# A helical minibinder against a pentapeptide repeat protein

The target is a pentapeptide repeat protein from Dulcicalothrix desertica, possibly just one domain of it. The site lies in loops near its N terminus, where leucines and alanines alternate with polar side chains and accessible backbone.

Target sequence: MQNADLEDANLQGANLSQANLQQADLEKANLQGANLQRANLINANLEKANLQSANLQQANMQRADLEDTNLTGANISGANLQGADFEDTIMPDGTVRRR

Starting binder, 76 residues: DDYEQSKEILLQVIKNFAKKNGLSKKDEDKFLAFGMKQFDALSKDIKDDEKLLSAFISFIKVFQDEMKKFLKKKRQ

Modelled complex:
Amino acid sequence: MQNADLEDANLQGANLSQANLQQADLEKANLQGANLQRANLINANLEKANLQSANLQQANMQRADLEDTNLTGANISGANLQGADFEDTIMPDGTVRRR
Amino acid sequence: DDYEQSKEILLQVIKNFAKKNGLSKKDEDKFLAFGMKQFDALSKDIKDDEKLLSAFISFIKVFQDEMKKFLKKKRQ
């Protein structure tokens, strides 16, 4: 079974709580306001995704690609970000994290 | 609503697959009809919106693999 290819998908406001998105391709996806609480995003490609105001509480984002990703206003409380790629990532407080 | 959003995502997935693989409109329409029929059957058995979305993601993974297999056989 292949990983989900959701590149460029419009997932605005989607309820993806506890969804298994391991290794999913979410490049350039619109996840603004999405509920990703406790979602499995291990190794997911979120490059250039819009995660503004998304709920990522307790999500597992180990080794996720967050390059050029917008997390402004997102809730990442308790999220596991070990090994995630933060190159040019806009963090929840609006600051840019280069690495 | 989650059902309608899932339908829109499935449509996007099929259109993206068709664009990437140069599908005819006829084949794209076949995948759309088949995908919607399978998803409608899946959605009838699921009472919980969160379970519907989790099942939908698993469905997408399987459905994309089926499209790839179909295309590979057709082009042999």

All structures and effects described here come from prediction rather than measurement, and real binding may differ. Each mutant is compared with the parent sequence, the best design up to that point. Replacements always refer to the binder.

## Helices 1 and 3 against the loops

The first mutant is Q12->R/S54->T. Binder Q12 hydrogen-bonds to the backbone of target N10, and S54 grazes target S17 and A19. Once both replacements are made, the predicted interaction is undermined. The binder has no reliable placement, perhaps because arginine is too long for glutamine's backbone bond.

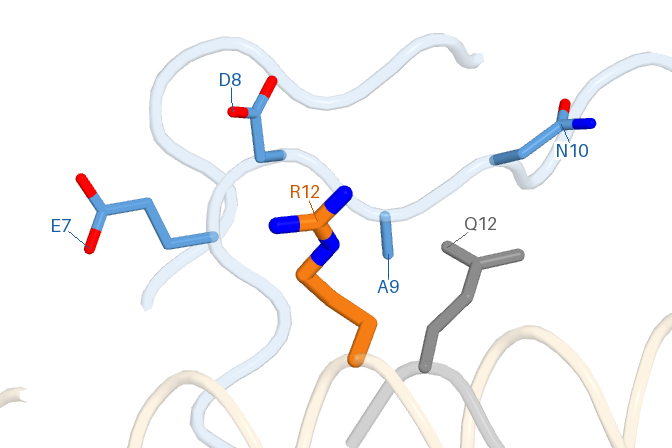
Q12->R beside target E7 to N10, with the old side chain gray, the new one orange and the target blue. Dashes in these pictures mark polar contacts in a single prediction; the text follows the consensus of the predictions, so the two can differ.

In K20->P/L53->K, the original lysine forms salt bridges with target D5 and E7, and the leucine rests on target L16. This pair would seem to leave predicted affinity far lower, with no dependable docking. Proline removes a charge and may distort helix 1, while lysine brings charge to a nonpolar contact.

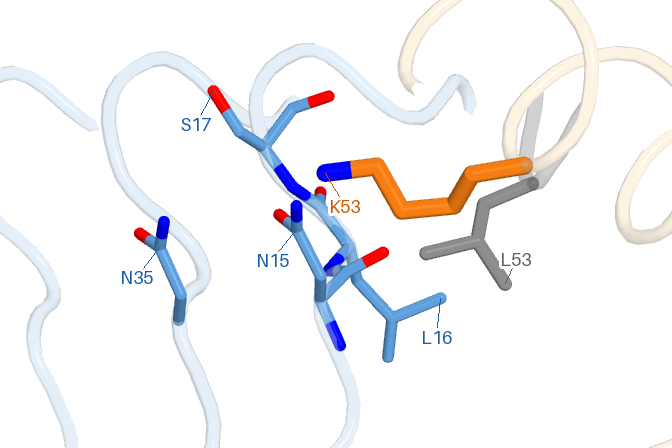
L53->K, overlaid on the parent's pose, near target N15, L16 and S17.

I9->V/Q64->K changes an isoleucine lying against target L11 and a glutamine that contacts target D5 and bonds to its backbone. There is reason to expect much weaker binding. The complex is uncertain; valine may fall short, and lysine, though attracted to aspartate, cannot accept a hydrogen bond.

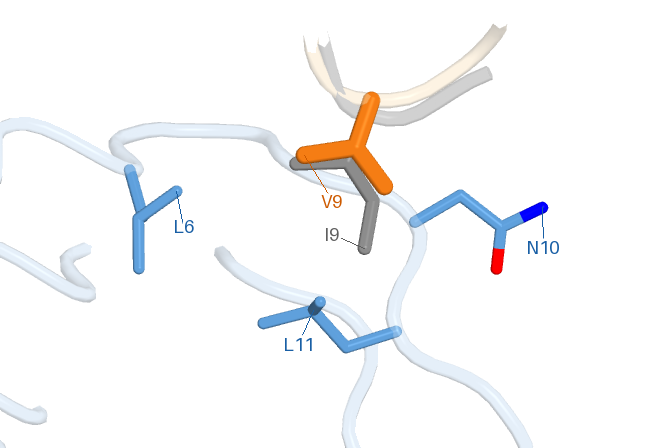
I9->V, overlaid on the parent's pose, near target L6, N10 and L11.

Next is Q5->Y/I57->V. Binder Q5 bonds to the backbone of target Q12 and touches A14, while I57 meets target L16 and L21. With these replacements, the modelled interaction is badly undermined and no clear arrangement emerges. Either a bulky ring or a shortened hydrophobic contact could be responsible.

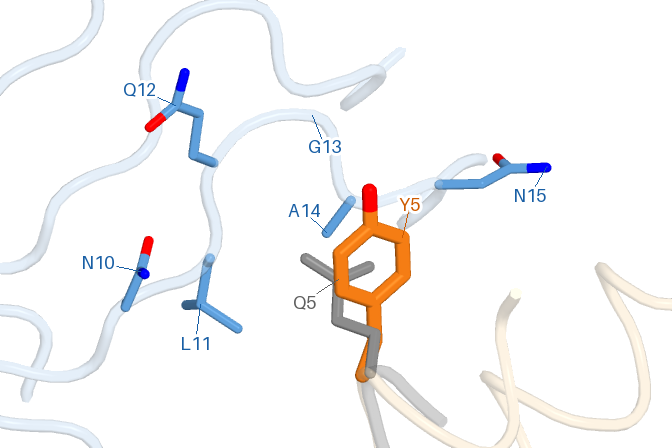
Q5->Y, overlaid on the parent's pose, beside target N10 to N15.

I57->L/Q64->L revisits the contacts with the target's leucine pair and D5. Predicted affinity appears far lower, again without a trustworthy pose. Leucine branches differently from isoleucine and has no amide to replace glutamine's.

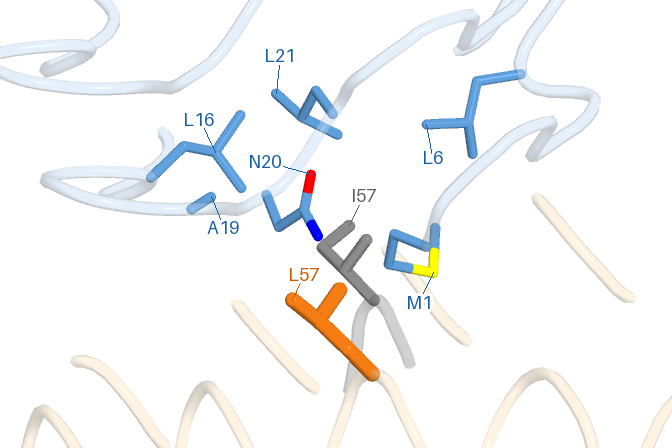
I57->L near target L16, A19 and L21.

## Around target L16 and the neighboring backbone

E28->F/L53->M alters a helix 2 residue with no lasting target contact and the leucine on target L16. Here we can expect much stronger binding, and this mutant becomes the parent sequence. M53 touches target N15 as well as L16, suggesting that flexible methionine follows the surface better. F28 stays off the interface but might help within the binder, so the credit cannot be divided.

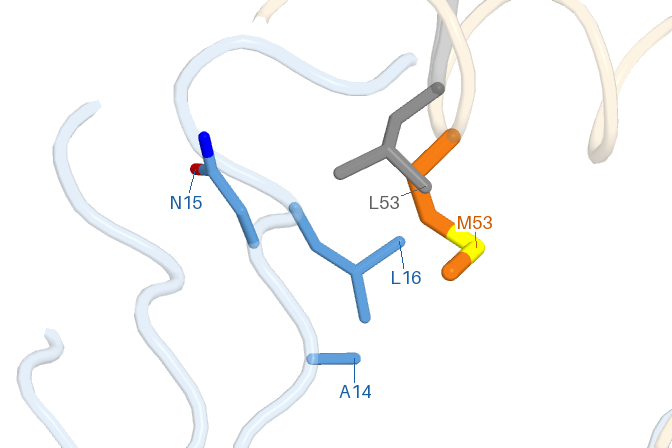
L53->M beside target A14, N15 and L16.

Q12->M/Q64->L replaces glutamines that bond to the target backbone, at D8 and N10 and at D5, respectively. Once they are replaced, the computed interaction is severely undermined. The binder finds no convincing position, plausibly because neither nonpolar side chain can supply those bonds.

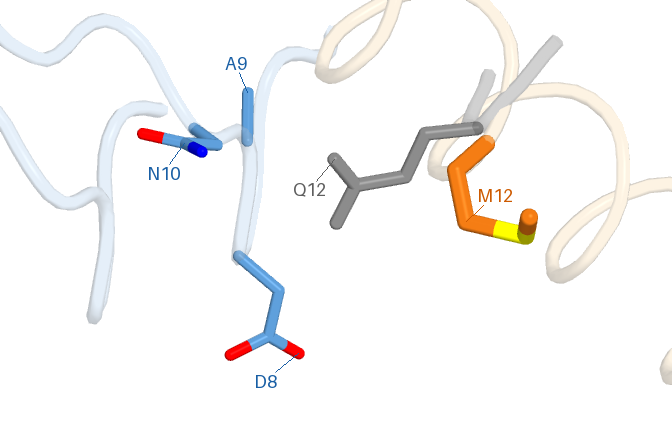
Q12->M, overlaid on the parent's pose, near target D8, A9 and N10.

In E50->S/S54->V, the glutamate only brushes target N15 and the serine only skims target S17 to A19. The pair would seem to raise predicted affinity, and it is carried forward. The backbone of S50 bonds to target N15, V54 settles against target L16 and A19, and binder I9 gains contact with target N10. A small residue at 50 may allow closer approach while valine extends the hydrophobic patch.

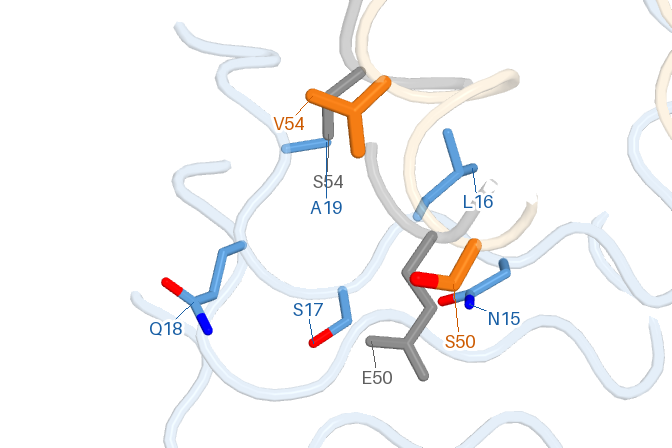
E50->S and S54->V beside target N15 to A19.

M53->Y/V62->M changes residues now lying on target A14 and L16 and on target M1, respectively. Binding is expected to be far weaker. Y53 contacts target N15 and L16, but M62 loses target M1. Binder Q12 and S50 also lose their hydrogen bonds, and V54 leaves target L16, as though the larger side chains displace the helices.

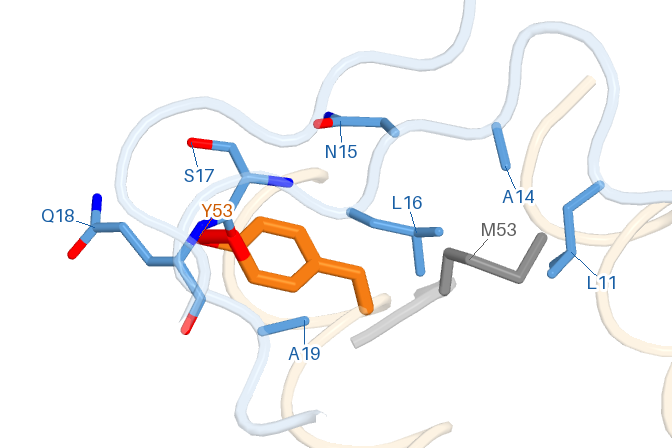
M53->Y near target L11 and A14 to A19.

Q12->K/M53->I removes the glutamine bonded to the backbone of target D8 and the methionine on target A14 and L16. After these replacements, the predicted interaction is greatly undermined and the docking unresolved. Lysine may not reproduce the amide's geometry, and isoleucine lacks methionine's reach.

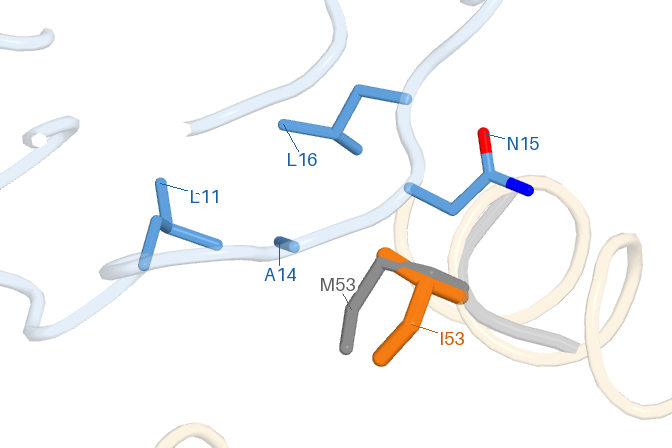
Q12->K's companion replacement, M53->I, overlaid on the parent's pose near target L11, A14 and L16.

## Around target N10, L11 and Q12

I9->R/I57->L replaces the isoleucines against target N10 and L11 and against target L16 and L21. Modelled affinity looks far lower, with no reliable pose. Charged arginine probably suits a leucine surface poorly, so the result says little about L57 alone.

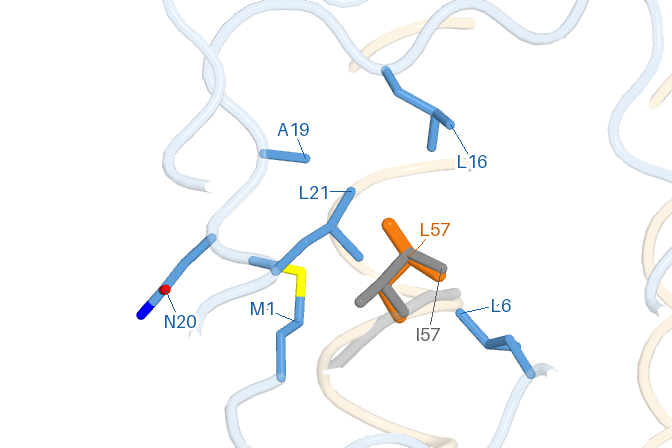
I57->L near target L6, L16 and L21.

Q5->Y/Q64->T changes glutamines bonded to the target backbone at N10 and Q12 and at D5. There is reason to expect much weaker binding, and the placement is uncertain. Both newcomers carry hydroxyls, but tyrosine is perhaps too large and threonine too short to stand in for the amides.

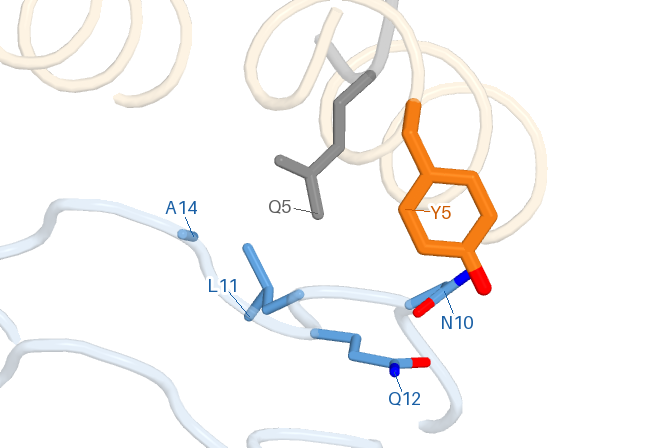
Q5->Y, overlaid on the parent's pose, near target N10, L11, Q12 and A14.

Q5->R/S50->T alters the same helix 1 glutamine and the serine whose backbone bonds to target N15. Once this pair is introduced, the computed interaction is undermined. R5 and T50 merely graze their former partners, and binder I9 loses target N10. Extra bulk may hold the binder away.

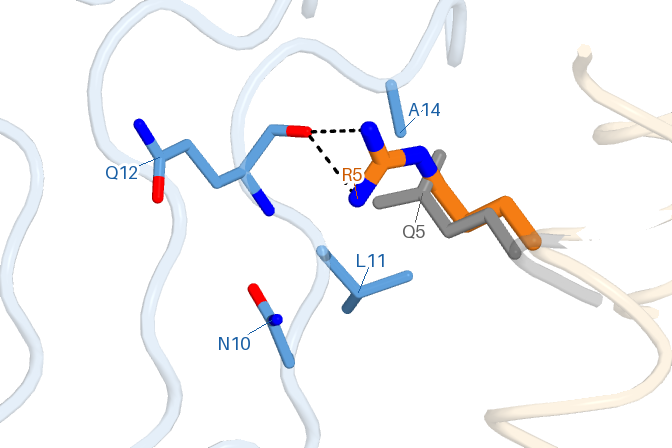
Q5->R near target N10, L11, Q12 and A14.

## Helix 1 and the target's N terminus

In I9->L/K61->Q, the isoleucine touches target N10 and L11, while the lysine lies along target M1 and A4 and bonds to the N20 backbone. Predicted affinity would seem to fall. L9 shifts to target L6 and A9, Q61 keeps only target A4, and binder Q5 loses its bond to target N10. Leucine's branching may redirect the packing, and glutamine probably lacks lysine's span.

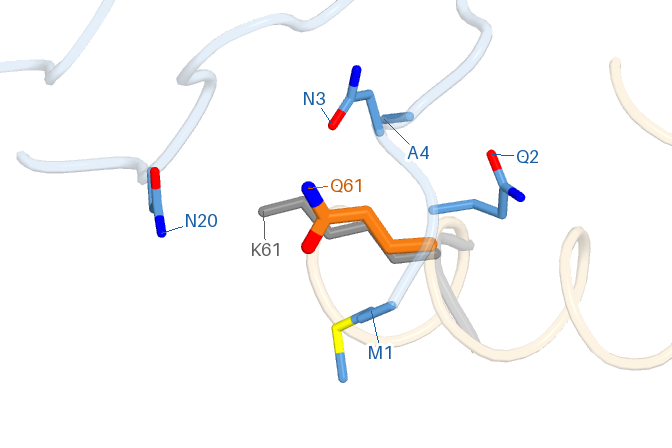
K61->Q near target M1 to A4 and N20.

N16->D/K61->Y replaces that lysine and an asparagine bonded to the backbone of target E7. Expected binding is far weaker, with no credible docking. Aspartate loses the amide donor and adds negative charge near an acidic stretch, while tyrosine may be too rigid.

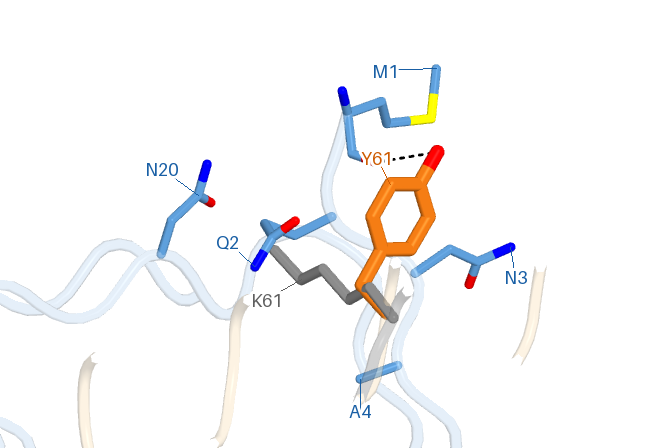
K61->Y near target M1 to A4 and N20.

K61->R/Q64->M again changes the lysine, along with the glutamine on target D5. With both in place, the modelled interaction is heavily undermined and the pose unsettled. Arginine keeps the charge, so its broader tip or the loss of the Q64 amide is a likelier cause.

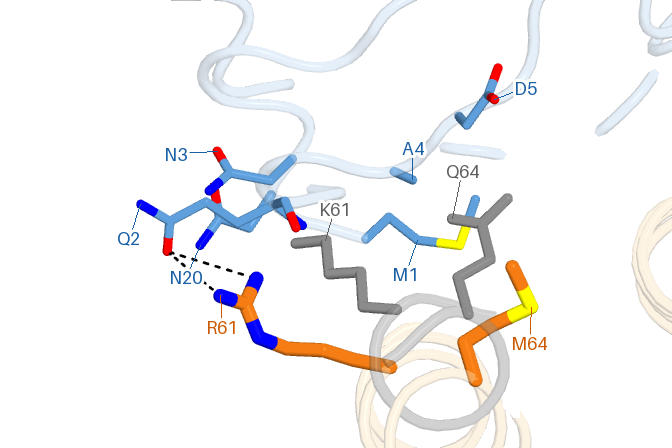
K61->R and Q64->M near target M1 to D5 and N20.

D65->P/K68->A changes helix 3 residues with no persistent target contact. Predicted affinity appears higher, and both replacements are kept. P65 rests on target Q2, while A68 stays clear. Binder N16 gains bonds to target D5, and binder Q12 trades its bond to target D8 for packing on A9; K20 loses target E7 and K61 loses target A4. Proline may reshape the helix end, but these mixed changes do not settle the cause.

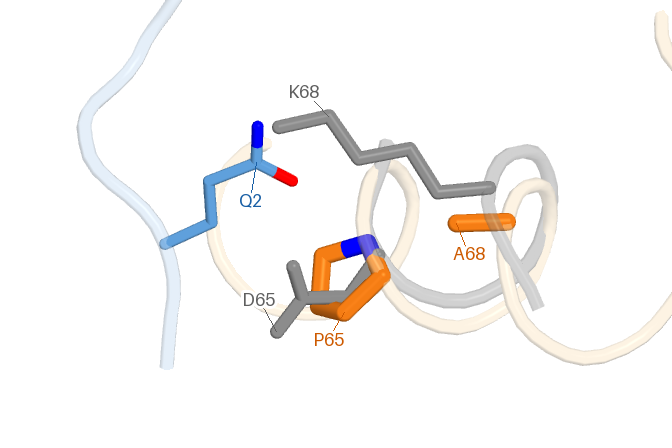
D65->P and K68->A, shown with target Q2.

## What this target wants

The best design carries E28->F/E50->S/L53->M/S54->V/D65->P/K68->A. Its interface is confidently modelled, and it is predicted to bind far better than the start.

Final sequence: DDYEQSKEILLQVIKNFAKKNGLSKKDFDKFLAFGMKQFDALSKDIKDDSKLMVAFISFIKVFQPEMAKFLKKKRQ

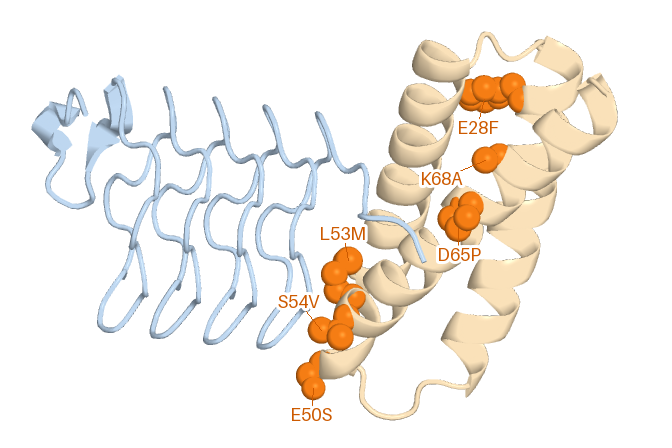
The final complex, with the target pale blue, the binder pale orange and the replaced side chains as orange spheres.

Because replacements came in pairs, each preference is an inference. The predictions favor a closely fitted hydrophobic center: binder I9 on target L11, and flexible M53, compact V54 and I57 around target L16, with I60 and V62 covering target A4 and M1.

Around that center, they favor amides at binder Q5, Q12, N16 and Q64, which lie along the target's loops and mostly bond to its backbone. They also favor K20 opposite target D5, the long K61 reaching from target M1 to N20, a small serine at 50 and proline at 65.

They disfavor charge at binder positions 9 and 53, aromatic rings at 5, 53 and 61, proline at 20, and loss of the amides. Even conservative replacements of I9, I57 and K61 appear only in mutants with weaker predicted binding, suggesting that shape matters here as much as chemical class.